# A minibinder on the helical face of a bacterial NYN domain

The surface covered by this binder was mostly helical, with a hydrophobic patch bordered by polar and positively charged side chains. It belonged to a bacterial NYN domain-containing protein. The binder, a 73-residue miniprotein, met it with two strands and several loop residues.

Target sequence: MLNKENNFAFIDAQNVYKGVKRDLGWSIDWFRFRVYLNHKYRVTQAYLFIGFIPEHNDIYDELQKAGFILKFKPVLPNGNDGVKGNVDADLVLQAMVDYQKYDKAILVTSDGDFYSLARHLYNNKKLLAVLSPHRKTCSSLLRKSARDKMAYLDTLKEKLAKRV

Starting binder sequence: MSKKDAKKAIRILKKLLRENPGSSLNVLFDEETGGLYFTYTAAKRPKSKPRPLYKVSSFEEFMDVYENEVLKQ

Predicted complex (target, then binder):
Amino acid sequence: MLNKENNFAFIDAQNVYKGVKRDLGWSIDWFRFRVYLNHKYRVTQAYLFIGFIPEHNDIYDELQKAGFILKFKPVLPNGNDGVKGNVDADLVLQAMVDYQKYDKAILVTSDGDFYSLARHLYNNKKLLAVLSPHRKTCSSLLRKSARDKMAYLDTLKEKLAKRV
Amino acid sequence: MSKKDAKKAIRILKKLLRENPGSSLNVLFDEETGGLYFTYTAAKRPKSKPRPLYKVSSFEEFMDVYENEVLKQ
């Protein structure tokens, strides 16, 4: 039994997808990313946190079939508040509920609102990596909190990009 | 596993896909490490059940996983 081989990934799906597309000009192949997480970081469970939009059911089915566990934040149908739900609390909650189930965590985001989770995991030797699309657009607070565990996706186009 | 063995495993998985309408398959062979990665989801698999990523490094290991986990979906 490989005790150091049981890591979990917690992924802010829209932050990462939009960051890769906007800043790097390519789209993530989610199955390749799932494989990369296992190969590079020994990830056995990968959570995708995503706001639910009914028109995107085919995309969600594809993500689930690629081996991700989807966690949906409900989108409120009335008003502008909740059109795009903030998944920060759901992600942090899952990482702490699962705390005893994983050896180390990989956080996949550029959002500085995760700085306290990153620092907590770092200080307790449970942070393996924080993956962000691009250094220049990554929150400086997040970078300072994760320190040497920061890693970036901008060099991984050939491994992770959708084939055209 | 060898590229030849990976092609054989992929052929078996693609046959399963063709014979089971509504099922799905993702597969990738990493030639540098010799690892074969795949997900297979049977059409009737409950959405509440996990969809594990399988990683196999030999054809013998592939057949073990195929017979004991993939086909039991």
């Amino acid at each position: 039994m490989l005790n150091k081989e049981n890591n979990f990934a917690f992924i802010d799906a829209q932050n990462v997808y939009k960051g890769v597309k906007r800043d790097l000009g390519w789209s993530i192949d989610w199955f390749r990313f799932r494989v990369y997480l296992n190969h590079k970081y020994r990830v056995t469970q990968a959570y995708l946190f995503i706001g639910f939009i009914p028109e995107h059911n085919d995309i969600y089915d594809e993500l689930q079939k690629a081996g991700f566990i989807l966690k949906f934040k409900p989108v409120l149908p009335n008003g502008n508040d909740g059109v795009k739900g903030n998944v920060d609390a759901d992600l942090v909650l899952q990482a702490m509920v699962d705390y005893q189930k994983y050896d180390k965590a990989i956080l996949v985001t550029s959002d500085g609102d995760f700085y306290s989770l990153a620092r907590h995991l770092y200080n307790n030797k449970k942070l393996l990596a924080v993956l962000s699309p691009h250094r220049k657009t990554c929150s400086s607070l997040l970078r300072k909190s994760a320190r040497d565990k920061m890693a970036y996706l901008d060099t991984l186009k050939e491994k992770l990009a959708k084939r055209v | 596993m060898s590229k030849k063995d990976a092609k054989k495993a992929i052929r078996i998985l693609k046959k399963l896909l063709r014979e089971n309408p509504g099922s799905s398959l993702n597969v990738l062979f990493d030639e540098e490490t010799g690892g074969l990665y795949f997900t297979y989801t049977a059409a009737k698999r409950p959405k509440s059940k996990p969809r594990p990523l399988y990683k196999v490094s030999s054809f013998e290991e592939f057949m073990d996983v195929y017979e004991n986990e993939v086909l039991k979906q």

All structures and binding outcomes described here came from a structure prediction model, and none was measured. Each round made one edit to the reference, the best design up to that point, beginning with the starting sequence. Edits always refer to binder residues.

## The strands over target F31

Round 1 tried N26L in the first strand, which gave a far poorer predicted binder. In the reference, N26 rested against target F31 and hydrogen-bonded to the backbone of target K65. With leucine, the binder could not be placed confidently on the target. Leucine is close to asparagine in size but cannot form side-chain hydrogen bonds, so the missing amide was a plausible cause.

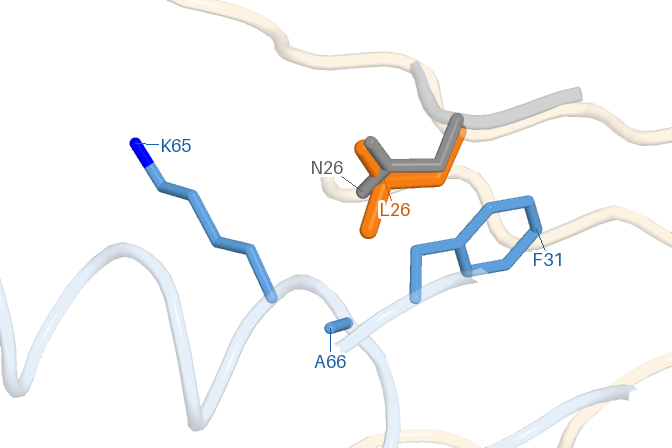
N26L laid onto the earlier design's pose, with the old side chain in gray, the new one in orange and target F31, K65 and A66 in blue. In every panel, a dashed line is a polar contact in that particular model; the discussion ignores those that don't recur across predictions.

In round 2, L28G, further along the same strand, also made a much poorer predicted binder. L28 had leaned on target R32, and the glycine variant had no reliable bound arrangement. Glycine removes the side chain and makes a strand more flexible, and either effect could have contributed.

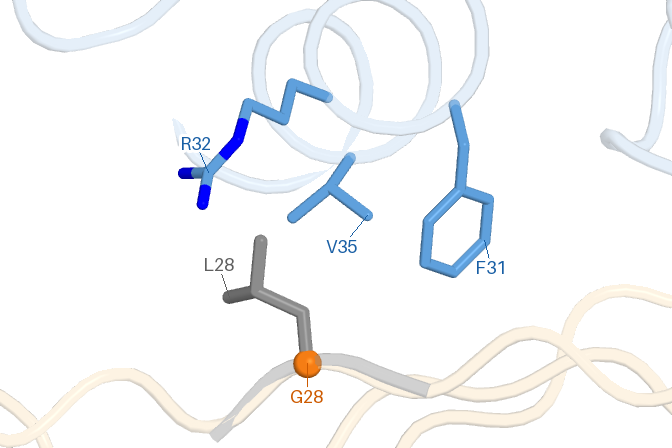
L28G laid onto the earlier design's pose, beside target F31, R32 and V35.

Round 3 brought V27F, and the predicted binding was about the same. Valine only grazed target F31, as did the phenylalanine that replaced it. Neighboring side chains in a strand usually point to opposite faces, so position 27 probably faced largely away from the target. Elsewhere, binder Y37 gained contact with target N38, while binder K47 lost its backbone hydrogen bond to target Q64. The edit was not kept.

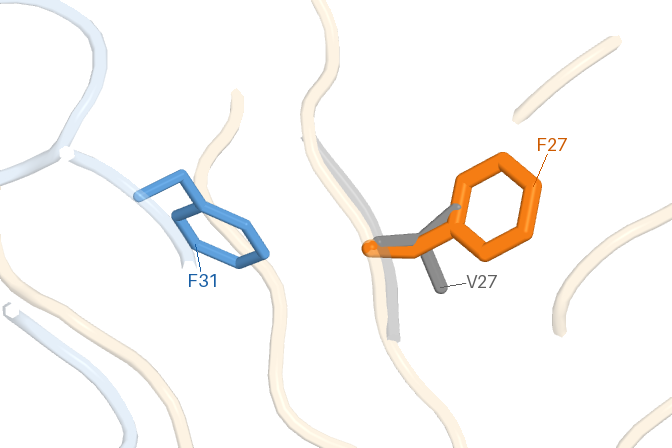
V27F shown with target F31.

V27L, in round 4, produced a far poorer predicted binder. Although the original valine had only brushed target F31, the leucine variant yielded no trustworthy complex. The contacts did not explain why phenylalanine was tolerated and leucine was not. The starting design remained the reference.

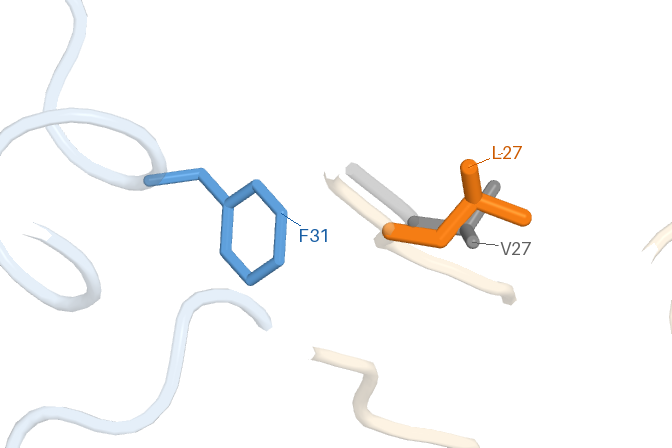
V27L laid onto the earlier design's pose, near target F31.

Round 5 moved to the second strand with T39I, and the result was a better predicted binder. Threonine had touched target F31 and hydrogen-bonded to the backbone of target K65. Isoleucine gave up that bond, kept the F31 contact and reached target A66 as well. Binder L28 also came to rest on target V35, while binder Y37 lost its hydrogen bond to target H39 and binder R51 eased away from target Q64.

Threonine and isoleucine both branch at the beta carbon, a shape that suits strands, but isoleucine is larger and wholly nonpolar. Fuller coverage of the hydrophobic patch seems to have outweighed the lost contacts. The T39I design became the reference.

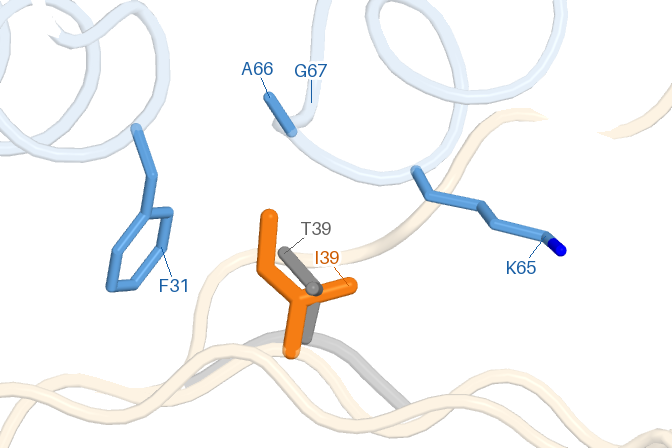
T39I shown with target F31, K65, A66 and G67.

## The helix around target V35

In round 6, the loop edit L53I made the design a much poorer predicted binder. L53 had nestled among target F31, R34, V35 and N38, spanning about two turns of helix. The isoleucine variant could not be positioned with confidence. Because the two side chains are isomers with similar hydrophobicity, the result pointed to shape: branching closer to the backbone may have spoiled the fit.

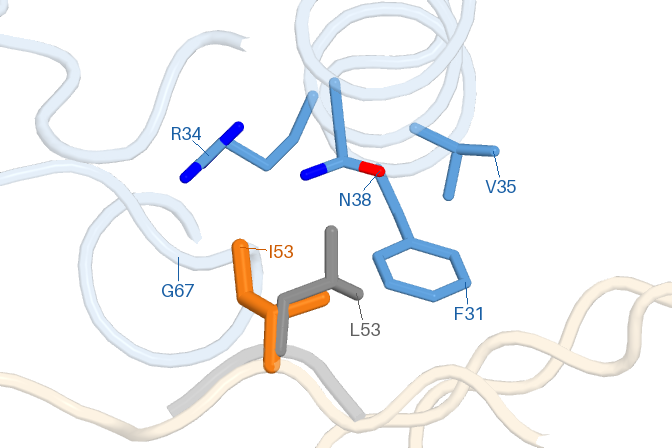
L53I laid onto the earlier design's pose, among target F31, R34, V35, N38 and G67.

Round 7 tested L28A in the first strand and gave a far poorer predicted binder. In this reference L28 lay against target V35, and with alanine the binder's placement became uncertain. Alanine does not loosen a backbone as glycine does, yet both fared badly. The simplest reading was that position 28 needed enough nonpolar side chain to reach the target helix.

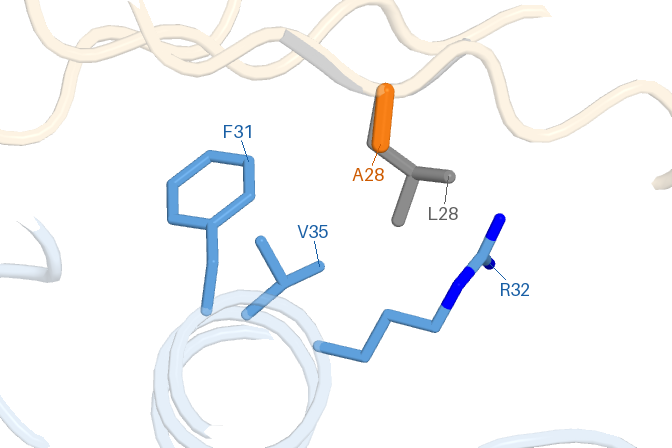
L28A shown with target F31, R32 and V35.

A much poorer predicted binder also came from L53V in round 8. No dependable complex emerged to show what became of leucine's contacts with target F31, R34, V35 and N38. Valine is beta-branched like isoleucine, and smaller, which supported the inference that this site suited leucine's particular reach and shape. The reference still carried T39I alone.

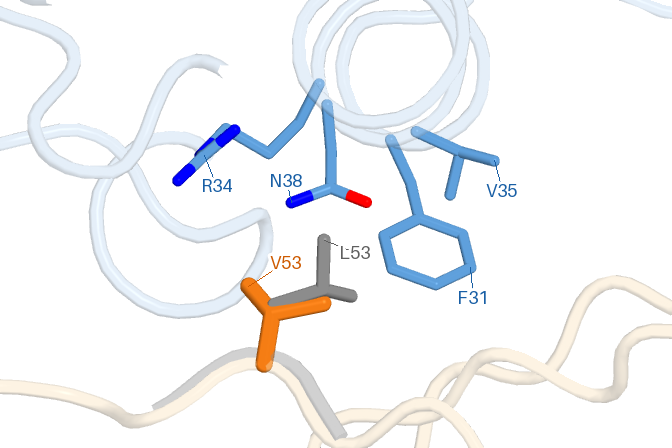
L53V laid onto the earlier design's pose, among target F31, R34, V35 and N38.

## The loops near target Q64 and H39

Round 9 introduced R51V, which left the design an equally good predicted binder, or nearly so. In the reference, R51 only skimmed target Q64 and G67, and valine did the same. Exchanging a long, charged side chain for a short, nonpolar one to so little effect suggested that this position contributed little. Arginine stayed.

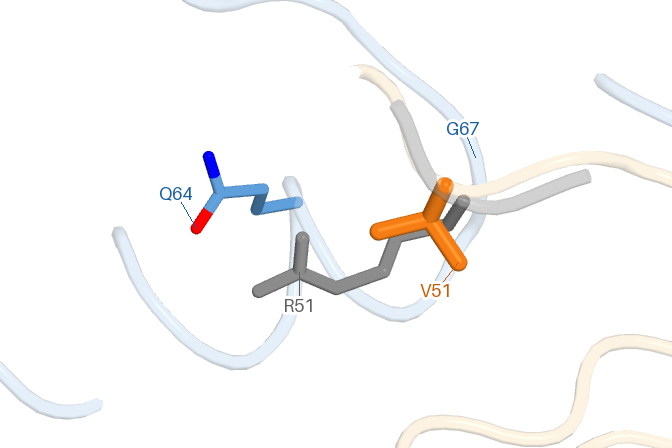
R51V shown with target Q64 and G67.

With T33F in round 10, the design became a far better predicted binder. Threonine had lain against target H39, whereas phenylalanine covered both H39 and V35. The hydrogen bond from binder Y37 to target H39 returned, as did the contact between binder R51 and target Q64.

An aromatic ring offers a broad, flat surface that can sit against a histidine ring and a valine's methyl groups at once. It probably extended the hydrophobic interface and may have steadied neighboring contacts too. The edit was carried forward, making T33F/T39I the reference.

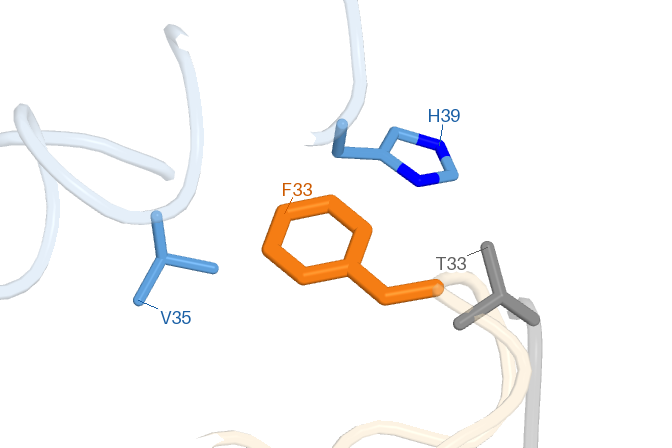
T33F shown with target V35 and H39.

Round 11 tried K47S and gave a comparable predicted binder. The backbone hydrogen bond between binder position 47 and target Q64 survived, although binder R51 again drew back from Q64. A bond made through the main chain need not depend on the side chain, which likely explained the tolerance. The reference kept its lysine.

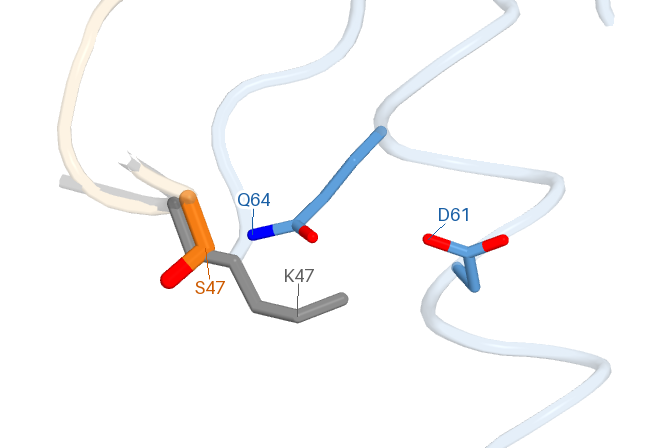
K47S shown with target D61 and Q64.

## The side chains facing target K65 and H39

In round 12, N26W yielded a far poorer predicted binder. Tryptophan spread across target F31, K65 and A66, but it lacked asparagine's hydrogen bond to the K65 backbone, and binder R51 lost its contact with target Q64. Touching more of the target was evidently not enough. Trading a hydrogen bond to that same backbone for nonpolar contact had helped at binder position 39, so the value of such a trade appeared to depend on the exact site.

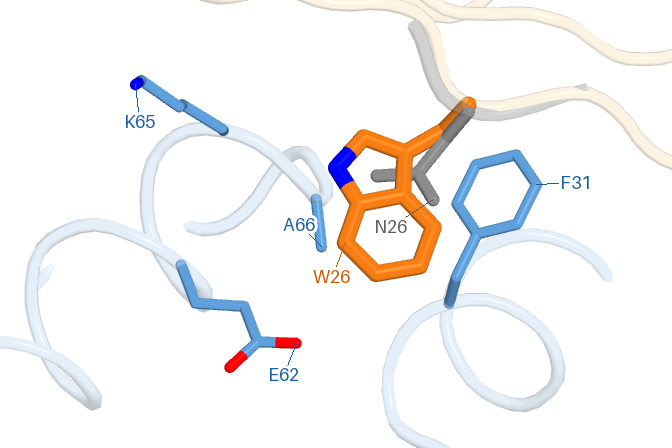
N26W shown with target F31, E62, K65 and A66.

Round 13 placed Y37V in the second strand, and the variant was a much poorer predicted binder. Tyrosine had rested on target V35 while hydrogen-bonding to target H39, and valine kept only the V35 contact. The losses spread further: binder F33 left target V35, binder L53 left target R34, and binder K47 lost its backbone bond to target Q64. A new hydrogen bond from binder K55 to target N38 did not compensate. Tyrosine's ring and hydroxyl probably helped seat the binder as a whole.

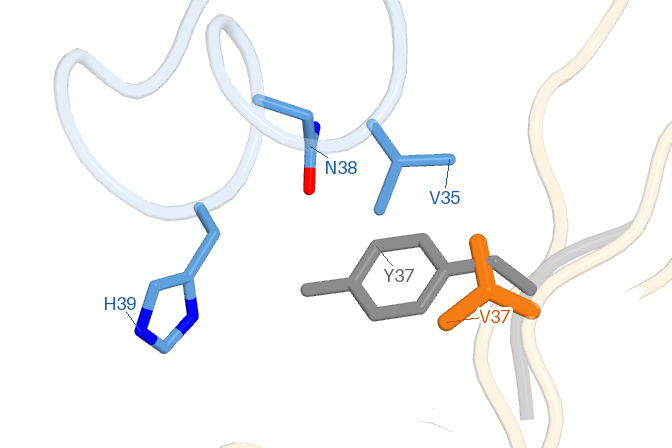
Y37V shown with target V35, N38 and H39.

N26Q, in round 14, made a poorer predicted binder. Glutamine stayed against target F31 but did not hydrogen-bond to the backbone of target K65. It carries the same amide as asparagine on a chain one carbon longer. Taken with the leucine and tryptophan variants, this suggested that position 26 needed both a polar group and the length that placed it at the target backbone.

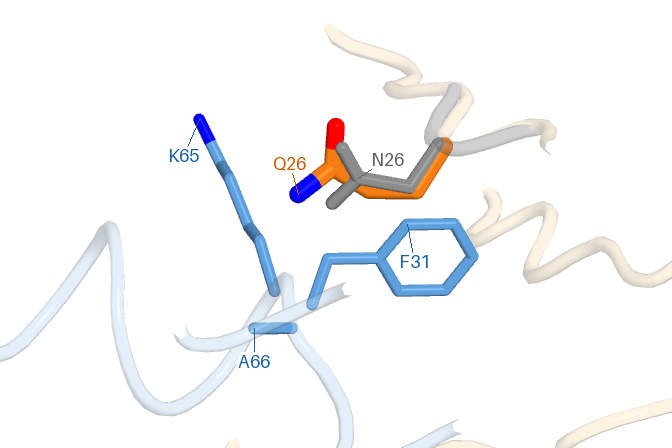
N26Q shown with target F31, K65 and A66.

Round 15 tested S24E in the first strand, and it too was a poorer predicted binder. Serine had sat against target K65, and glutamate kept that contact while adding a salt bridge to the lysine. The contacts alone did not account for the decline. Exposed salt bridges often repay little of the cost of shedding water and immobilizing flexible side chains, which may have applied here.

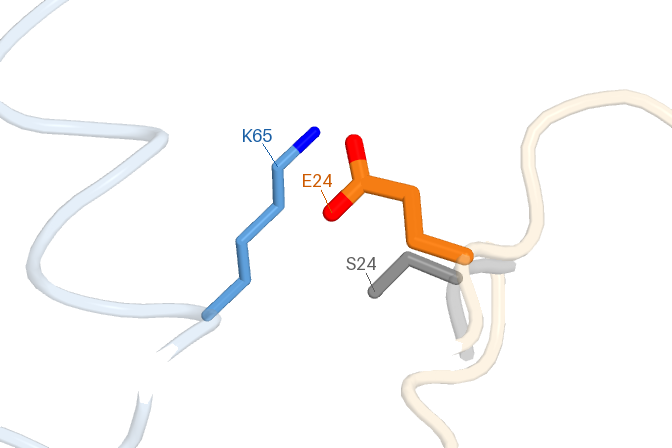
S24E shown with target K65.

In round 16, the loop edit F33H gave a far poorer predicted binder. Phenylalanine had bridged target V35 and H39, but with histidine the model found no convincing way to seat the binder. Histidine is also aromatic, though smaller and more polar. Since threonine had likewise done much worse than phenylalanine, a large nonpolar surface seemed to matter more than a ring as such. The reference was unchanged.

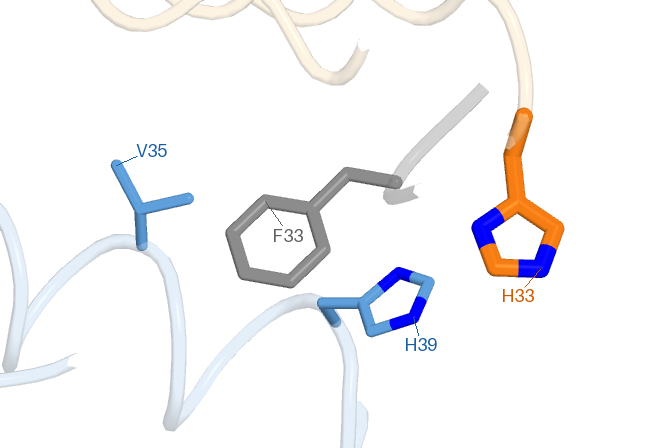
F33H laid onto the earlier design's pose, beside target V35 and H39.

## The interface as a whole

The best design in the series was T33F/T39I, a far better predicted binder than the start, with a confidently modelled interface. Its complex also included a salt bridge between binder E32 and target K159, which no round tested.

Final binder sequence: MSKKDAKKAIRILKKLLRENPGSSLNVLFDEEFGGLYFIYTAAKRPKSKPRPLYKVSSFEEFMDVYENEVLKQ

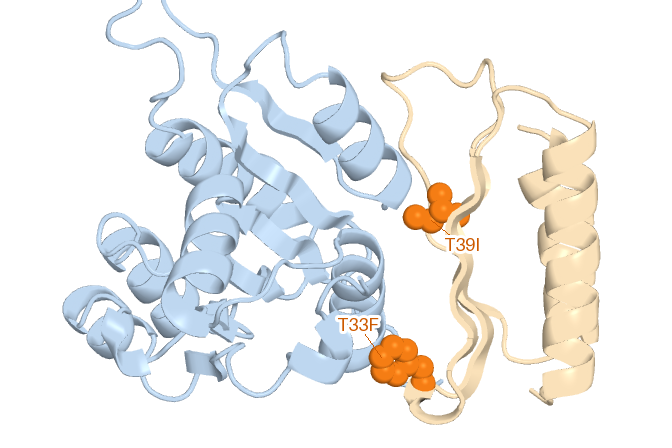
The whole final complex, with the target in pale blue, the binder in pale orange and the side chains changed by T33F/T39I as orange spheres.

The predictions favored a binder that covered target F31 and V35 with well-fitted nonpolar side chains. On the binder, that meant leucine at 28 to reach target V35, leucine at 53 to lie along the helix, isoleucine at 39 against target F31 and A66, and phenylalanine at 33 across target V35 and H39. They also favored precisely placed hydrogen bonds, from binder N26 to the backbone of target K65 and from binder Y37 to target H39.

Binder positions 47 and 51 tolerated the edits tried, while position 27 accepted phenylalanine but not leucine. The changes to avoid, according to the predictions, were shrinking binder L28 or Y37, beta-branching at 53, a smaller polar residue at 33, glutamate at 24, and replacements for N26 that gave up its hydrogen bond.